Target, a DUF1830 domain-containing protein from an unclassified Leptolyngbya: MTQILDVLPTRHPHQILCRYSNRSPNLQVVHIANIPHWYFERVVFPHDSLLFAAILGATLEIYGVEGITTLRADSIPCERLQMTPSD

Starting binder, a nanobody (VHH) numbered sequentially along its chain: QVQLQESGGGLVQPGGSLRLSCAASGLLGVVIRMSWYRQAPGKERELVATTSVISGYEQYADSVKGRFTISRDNAKNTVSLQMNSLKPEDTAVYYCNLQRIYNNELYDYWGQGTQVTVSS

Co-folded model of the target and the binder:
């Protein structure tokens, strides 16, 4: 699976570990495009989860794919997706 | 069900330019990414440039940054690669790649490749 990924800057990274779950029956494409010089895009299969690291301030955009269209389903600050220990 | 037609390869002198083009046709579904890869003899295929159809974001291999530009024509489902300041090291077969979602599944498609040769 080919993904677009920039390497995060090592100088001052405040990274949080995040989990996003696709609770729909459809494939989704998610991306983060609001961080300068950093881009993240992944496909998330139906009923599956994505684990990823994000810089504070990043926003995950979620697009559902249905038929021949994509529709933005949600826009979530990655802080709200931050994993908690021993959930 | 998807066909990719590449064009624009050829022989060029160092410092010259070429423009590659790739047209996608067929039952495309939702195209999410279009890319250019290259493969020199005896080497593994490597990503050269990619663009997200969803956001328009572009990413380039370090070896081509500042010299190559990927662009996409939404109306024709065509992706192009403008290659400037060409070097002998850019000699390779260049492949168009398209990633799409159809019938709730993810698919990759590859063109046949076009030869780019940079030599005096």
């Amino acid at each position: 699976m080919t993904q677009i990924l920039d390497v995060l800057p090592t100088r001052h990274p405040h990274q949080i570990l995040c989990r996003y779950s696709n609770r729909s029956p459809n494939l989704q494409v998610v991306h983060i495009a609001n961080i300068p010089h950093w881009y993240f895009e992944r496909v998330v299969f139906p009923h599956d989860s994505l684990l990823f690291a994000a810089i504070l301030g990043a926003t995950l955009e979620i697009y559902g794919v249905e038929g021949i269209t994509t529709l933005r389903a949600d826009s979530i600050p990655c802080e709200r997706l931050q994993m908690t220990p021993s959930d | 069900q998807v066909q990719l037609q590449e064009s624009g390869g050829g022989l060029v002198q160092p410092g010259g330019s070429l423009r590659l083009s790739c047209a996608a046709s067929g039952l495309l579904g939702v195209v999410i990414r279009m890319s250019w890869y290259r493969q020199a003899p005896g080497k593994e295929r490597e990503l050269v440039a990619t663009t997200s159809v969803i956001s328009g974001y572009e990413q380039y291999a370090d070896s081509v940054k500042g010299r190559f530009t990927i662009s996409r024509d939404n109306a024709k489902n065509t992706v192009s690669l403008q290659m400037n300041s060409l070097k002998p090291e850019d000699t390779a077969v260049y492949y168009c790649n398209l990633q799409r979602i159809y019938n709730n599944e993810l698919y990759d498609y590859w063109g046949q490749g076009t030869q780019v040769t940079v030599s005096s």

The site spans target strands carrying Val29, His31, Tyr39, Glu41, Val43, Tyr63 and Val65, along with loops around Pro25 to Leu27 and Ile68. The binder initially reaches it with all three CDR loops and also touches the target's N-terminal segment. All structures and effects here are computed, and none has been confirmed by experiment. Each variant edits the running best and is compared with it.

## Leucine at 57

The first variant has leucine in place of Tyr57, a CDR2 residue resting against target Tyr39. Predicted binding is about the same, so the starting design stays. Leucine still meets Tyr39, but the pose shifts and binder Ser52 and Ser55 lose their hydrogen bonds to it.

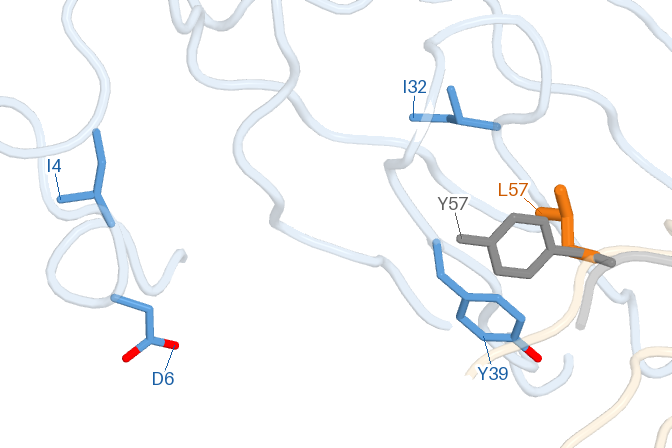
Leucine in place of Tyr57 near target Tyr39, with the old side chain gray, the new one orange and target residues blue. Here and below, any dashes link polar atoms that lie close in one sampled model; some don't hold up in repeat predictions, and the text doesn't count them.

## Histidine at 57

Histidine in place of Tyr57 offers target Tyr39 a smaller ring. The edit is expected to enhance affinity and joins the running best. Contact with Tyr39 persists, and binder Gln99 now reaches target Thr2. A compact polar ring may fit better here, though the contacts do not settle why.

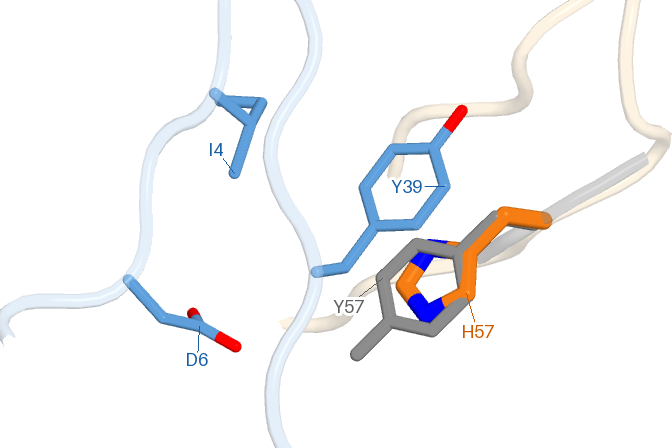
Histidine in place of Tyr57, with target Ile4, Asp6 and Tyr39.

## Glutamate at 52

This variant puts glutamate in place of Ser52, which hydrogen-bonds from CDR2 to target Glu41. Predicted binding is weaker, and serine stays. Glutamate lies against target Tyr39 and Glu41, but the hydrogen bond is gone and the neighbouring negative charges probably repel.

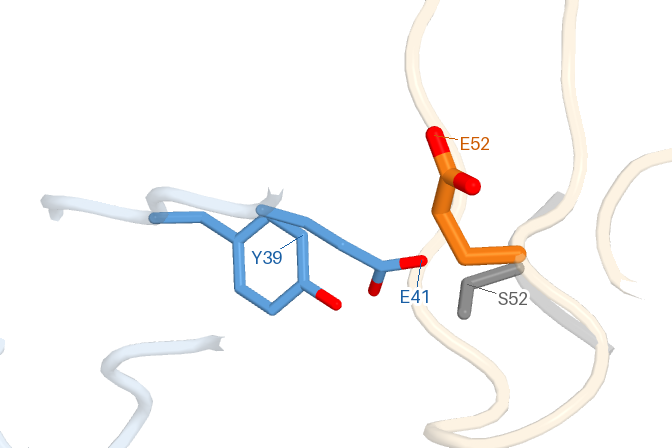
Glutamate in place of Ser52, with target Tyr39 and Glu41.

## Histidine at 29

In CDR1, histidine goes in place of Gly29, which only grazes target Ile68. This is expected to reduce affinity and is dropped. Histidine gains contact with Ile68, while binder Gln99 loses target Thr2. The loop may need glycine's flexibility more than the extra contact.

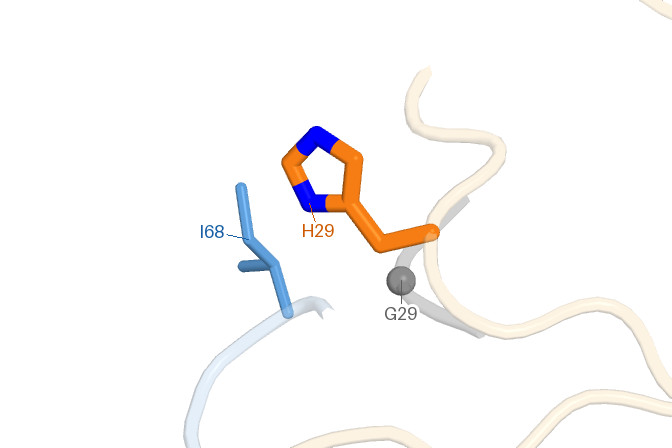
Histidine in place of Gly29, beside target Ile68.

## Positions 52, 101 and 104

The edits are lysine in place of Ser52, glutamine in place of Ile101 and glycine in place of Asn104. Ser52 bonds to target Glu41. In CDR3, Ile101 sits against target Leu27 and Val65, while Asn104 touches Asn26 and hydrogen-bonds to the backbone of Pro25 and Leu27.

Predicted binding is much weaker, and none is kept. No reliable pose emerges. Losing a hydrophobic contact and the backbone bonds could both matter, but the edits cannot be separated.

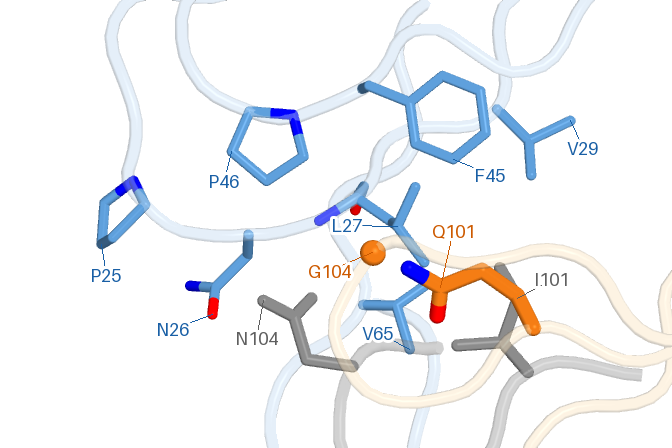
Glutamine in place of Ile101 and glycine in place of Asn104, overlaid on the earlier pose near target Pro25, Leu27 and Val65.

## Positions 30, 104 and 105

Next come isoleucine in place of Val30, histidine in place of Asn104 and methionine in place of Glu105. Val30 nestles against target Val65, Ile68 and Thr69, Asn104 holds the target backbone, and Glu105 brushes target Leu27. The set is expected to reduce affinity greatly and is discarded. The binder's placement becomes uncertain, leaving no contacts to explain which edit matters.

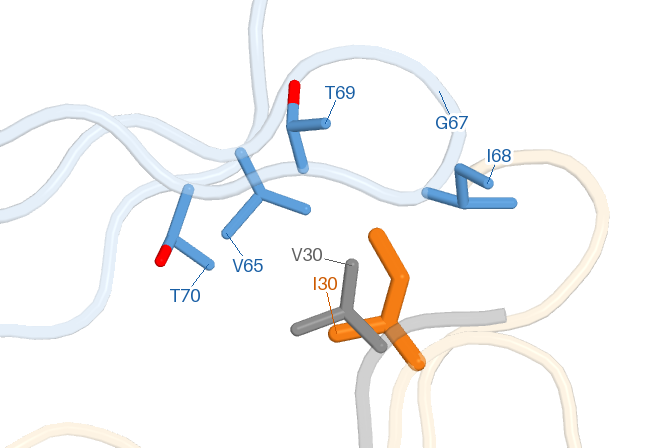
Isoleucine in place of Val30, with target Val65, Ile68 and Thr69.

## Positions 29, 57 and 105

This variant has tyrosine in place of Gly29, methionine in place of His57 and tryptophan in place of Glu105. His57 leans on target Tyr39, while Gly29 and Glu105 skim target Ile68 and Leu27, respectively.

Predicted binding is far weaker, so the running best stands. Tyrosine meets Ile68, methionine adds target Ile32 and Ala33, and tryptophan hardly engages. Binder Ser55 loses both its packing and its hydrogen bond with Tyr39, which may outweigh those gains.

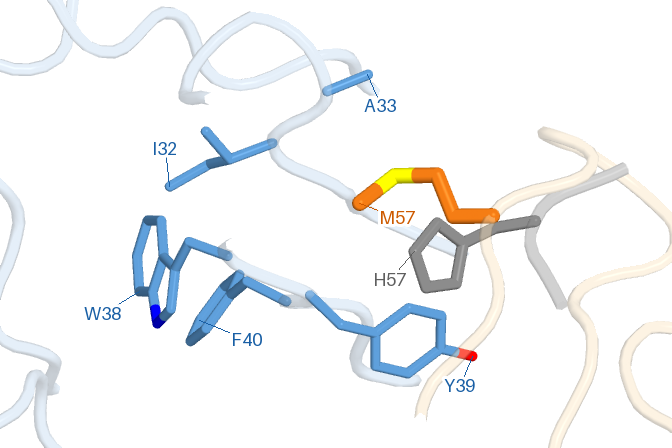
Methionine in place of His57, with target Ile32, Ala33 and Tyr39.

## Histidine at 52

Histidine in place of Ser52 changes the hydrogen-bond partner of target Glu41. Predicted binding is stronger, and this becomes the running best. Histidine keeps the bond and adds packing against target Tyr39 and Glu41 without glutamate's negative charge. That apparently outweighs losses elsewhere, including the salt bridge from binder Arg33 to Glu41.

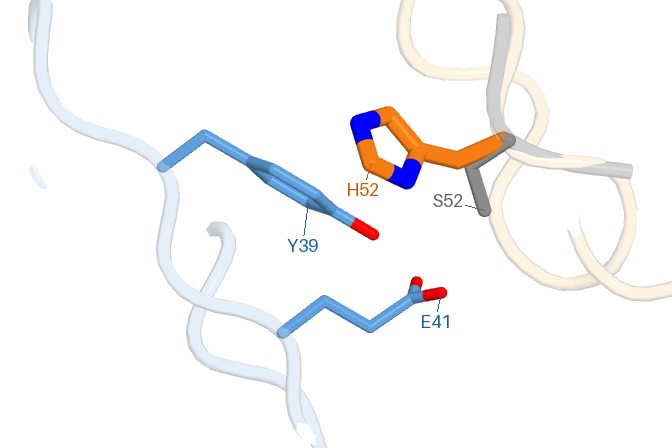
Histidine in place of Ser52, with target Tyr39 and Glu41.

## Positions 100, 101 and 102

CDR3 receives glutamate in place of Arg100, valine in place of Ile101 and leucine in place of Tyr102. Only Ile101 has lasting contacts, with target Leu27 and Val65.

Together the edits are expected to enhance affinity, and all carry forward. Valine keeps those contacts, and the other two still have no steady partner. Binder Asn104 gains target Pro46, while binder Val30 loses target Thr69. The loop may settle better, but no single edit can take the credit.

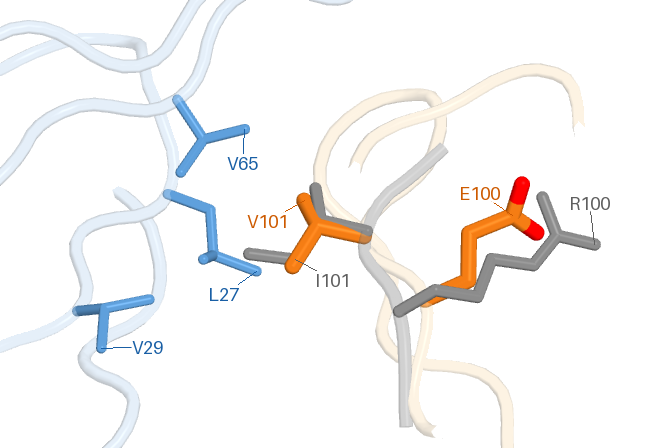
Valine in place of Ile101 and glutamate in place of Arg100, with target Leu27, Val29 and Val65.

## Glutamate at 55

Here glutamate goes in place of Ser55, a CDR2 residue that touches target His31 and Tyr39 and hydrogen-bonds to the latter. Predicted binding is much weaker, and the edit is dropped. There is no dependable pose. A long acidic side chain plausibly fits poorly in this spot near target Glu41.

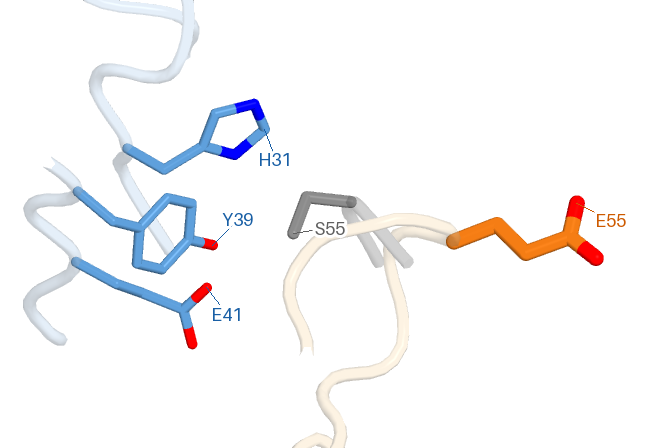
Glutamate in place of Ser55, overlaid on the earlier pose with target His31, Tyr39 and Glu41.

## Phenylalanine at 104

Phenylalanine goes in place of Asn104, which bonds to the target backbone at Pro25 and Leu27 and touches Asn26 and Pro46. The edit is expected to reduce affinity sharply and is not kept. The complex has no well-defined arrangement, probably because a bulky nonpolar ring cannot supply the amide's hydrogen bonds.

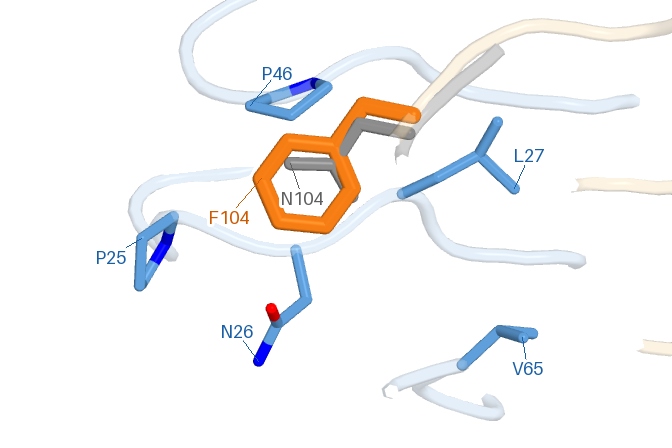
Phenylalanine in place of Asn104, overlaid on the earlier pose with target Pro25, Asn26, Leu27 and Pro46.

## Threonine at 55

Threonine in place of Ser55 adds a methyl group where the binder meets target His31 and Tyr39. Predicted binding is weaker, so serine remains. The hydrogen bond to Tyr39 and the contact with His31 survive, but packing against Tyr39 does not, suggesting little room for branching.

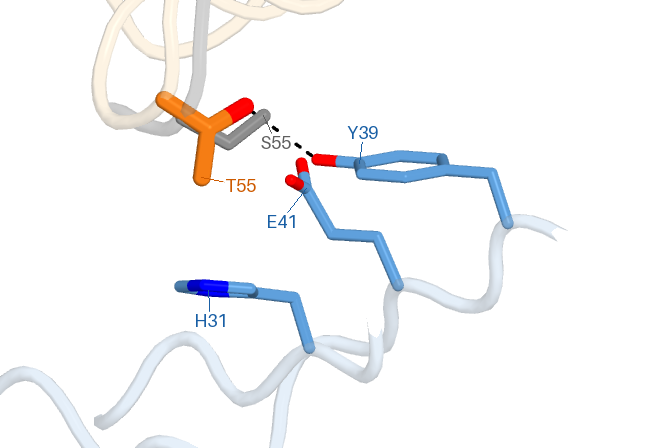
Threonine in place of Ser55, with target His31, Tyr39 and Glu41.

## Tyrosine at 52

This variant has tyrosine in place of His52, which lies against target Tyr39 and Glu41 and bonds to Glu41. Predicted binding is essentially unchanged, and histidine stays. Tyrosine retains the packing without the hydrogen bond, so a ring filling this space may matter more than the bond itself.

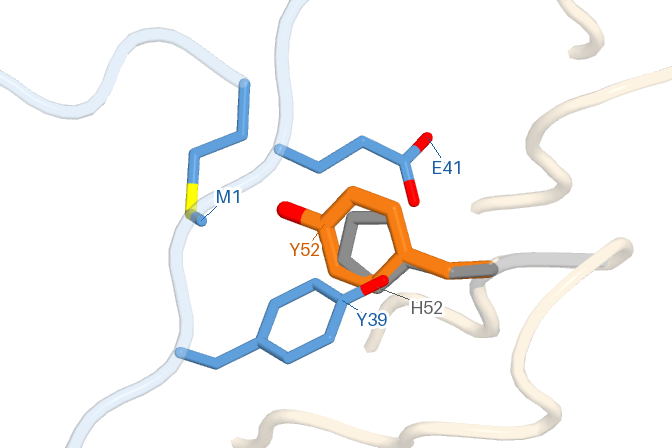
Tyrosine in place of His52, with target Met1, Tyr39 and Glu41.

## Tryptophan at 104

With tryptophan in place of Asn104, a large ring replaces the amide bonded to the target's Pro25 and Leu27 backbone. Predicted binding is far weaker, and asparagine stays. Tryptophan rests on target Phe45 and Pro46, but the backbone bonds vanish, and binder Val30, Ile32 and Ile54 each lose contact with part of the site. Hydrophobic bulk seems a poor substitute for this polar anchor.

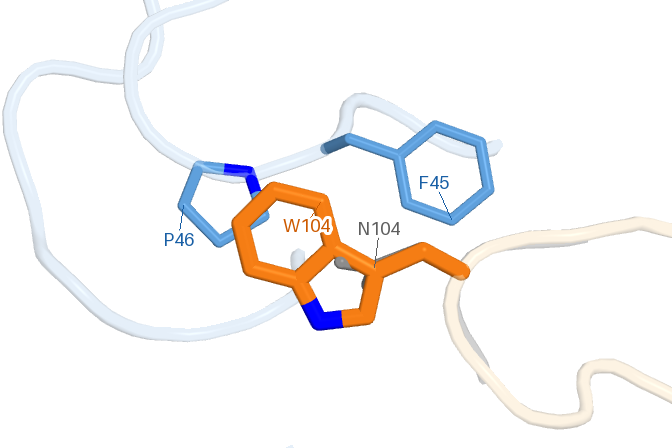
Tryptophan in place of Asn104 near target Phe45 and Pro46, with the old binder overlaid on the new pose.

## Positions 32, 52 and 54

The binder gets aspartate in place of Ile32, threonine in place of His52 and phenylalanine in place of Ile54. Both isoleucines touch target Val29, Ile54 also reaches Tyr63 and Thr70, and His52 engages Tyr39 and Glu41.

The combination is expected to reduce affinity greatly and is set aside. No trustworthy pose is found. Charge against a hydrophobic patch, the missing ring at 52 and crowding at 54 are all possible causes.

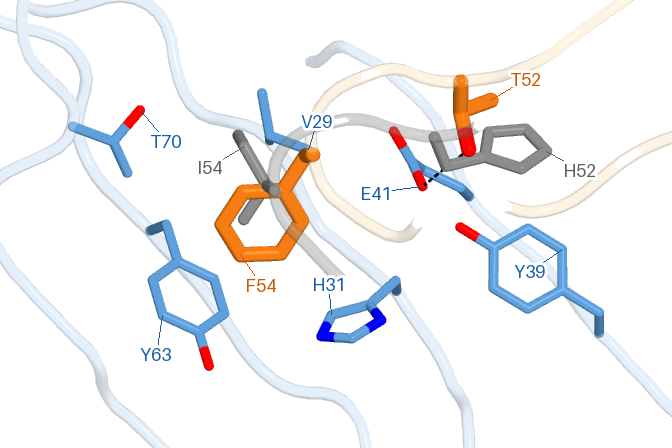
Phenylalanine in place of Ile54 and threonine in place of His52, with target Val29, Tyr39, Glu41 and Tyr63.

## Asparagine at 105

Asparagine in place of Glu105 removes a CDR3 charge that lightly brushes target Leu27 and Phe45. Predicted binding is about level, and the running best is unchanged. Asparagine is just as peripheral, so the charge probably matters little.

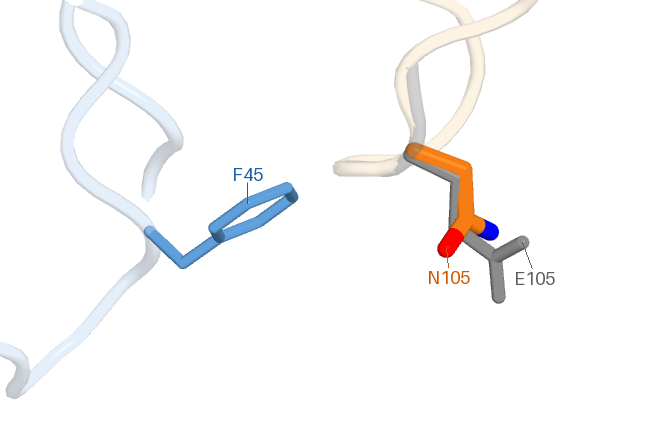
Asparagine in place of Glu105, beside target Phe45.

## Positions 52, 53 and 101

This variant has serine in place of His52, glycine in place of Val53 and isoleucine in place of Val101. His52 engages target Tyr39 and Glu41, Val53 has no stable contact, and Val101 meets target Leu27 and Val65.

Predicted binding is much weaker, and none is kept. Serine bonds to Glu41 without the ring's packing, and isoleucine keeps valine's partners. Binder Ser55 loses target His31, and binder Asn104 loses target Pro46. The earlier comparison at 52 suggests serine explains part of the drop, and glycine may also loosen CDR2.

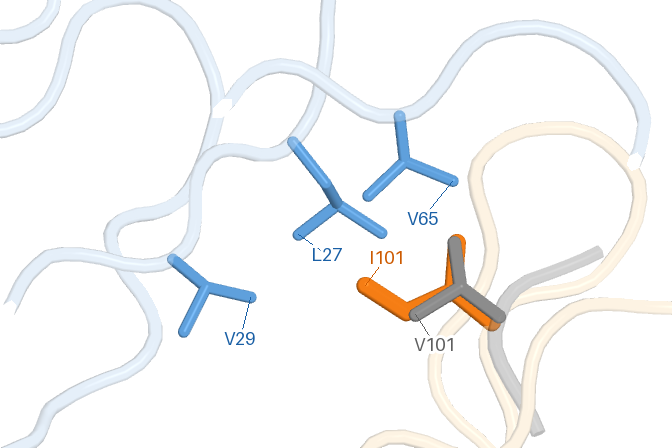
Isoleucine in place of Val101, with target Leu27, Val29 and Val65.

## The final design

Overall best: QVQLQESGGGLVQPGGSLRLSCAASGLLGVVIRMSWYRQAPGKERELVATTHVISGHEQYADSVKGRFTISRDNAKNTVSLQMNSLKPEDTAVYYCNLQEVLNNELYDYWGQGTQVTVSS

It differs from the start by His52, His57, Glu100, Val101 and Leu102. Its modelled interface is confident, and its predicted binding is much stronger than the starting design's.

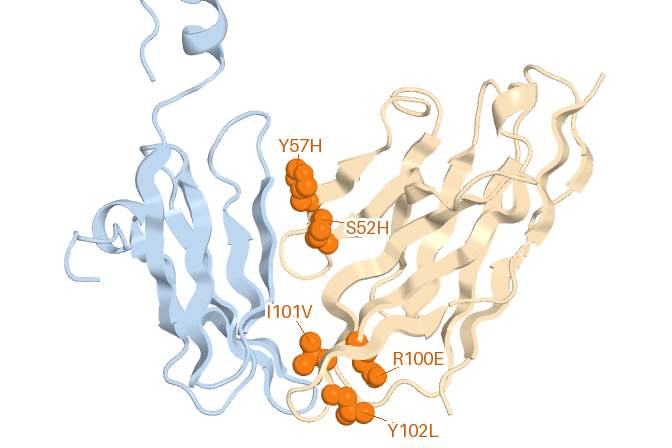
The final complex, with the target pale blue, the binder pale orange and the changed side chains as orange spheres.

## What this target wants

Around target Tyr39 and Glu41, the predictions favor a ring at binder position 52 (histidine or tyrosine), a small serine at 55 and histidine at 57. At the target's Pro25 to Leu27 loop, they favor asparagine at 104, bonded to the backbone.

Aliphatic binder residues carry the rest: Val30 on target Val65 and Ile68, Ile32 and Ile54 on target Val29, Val101 on target Leu27 and Val65, and Leu106 on target Val43. None of these is edited alone, so their individual needs are less certain.

The predictions disfavor glutamate at 52 or 55, branching at 55, large aromatics at 104 and a ring at 29. Extra contact tends not to help when it costs the existing hold on Tyr39 or the target backbone.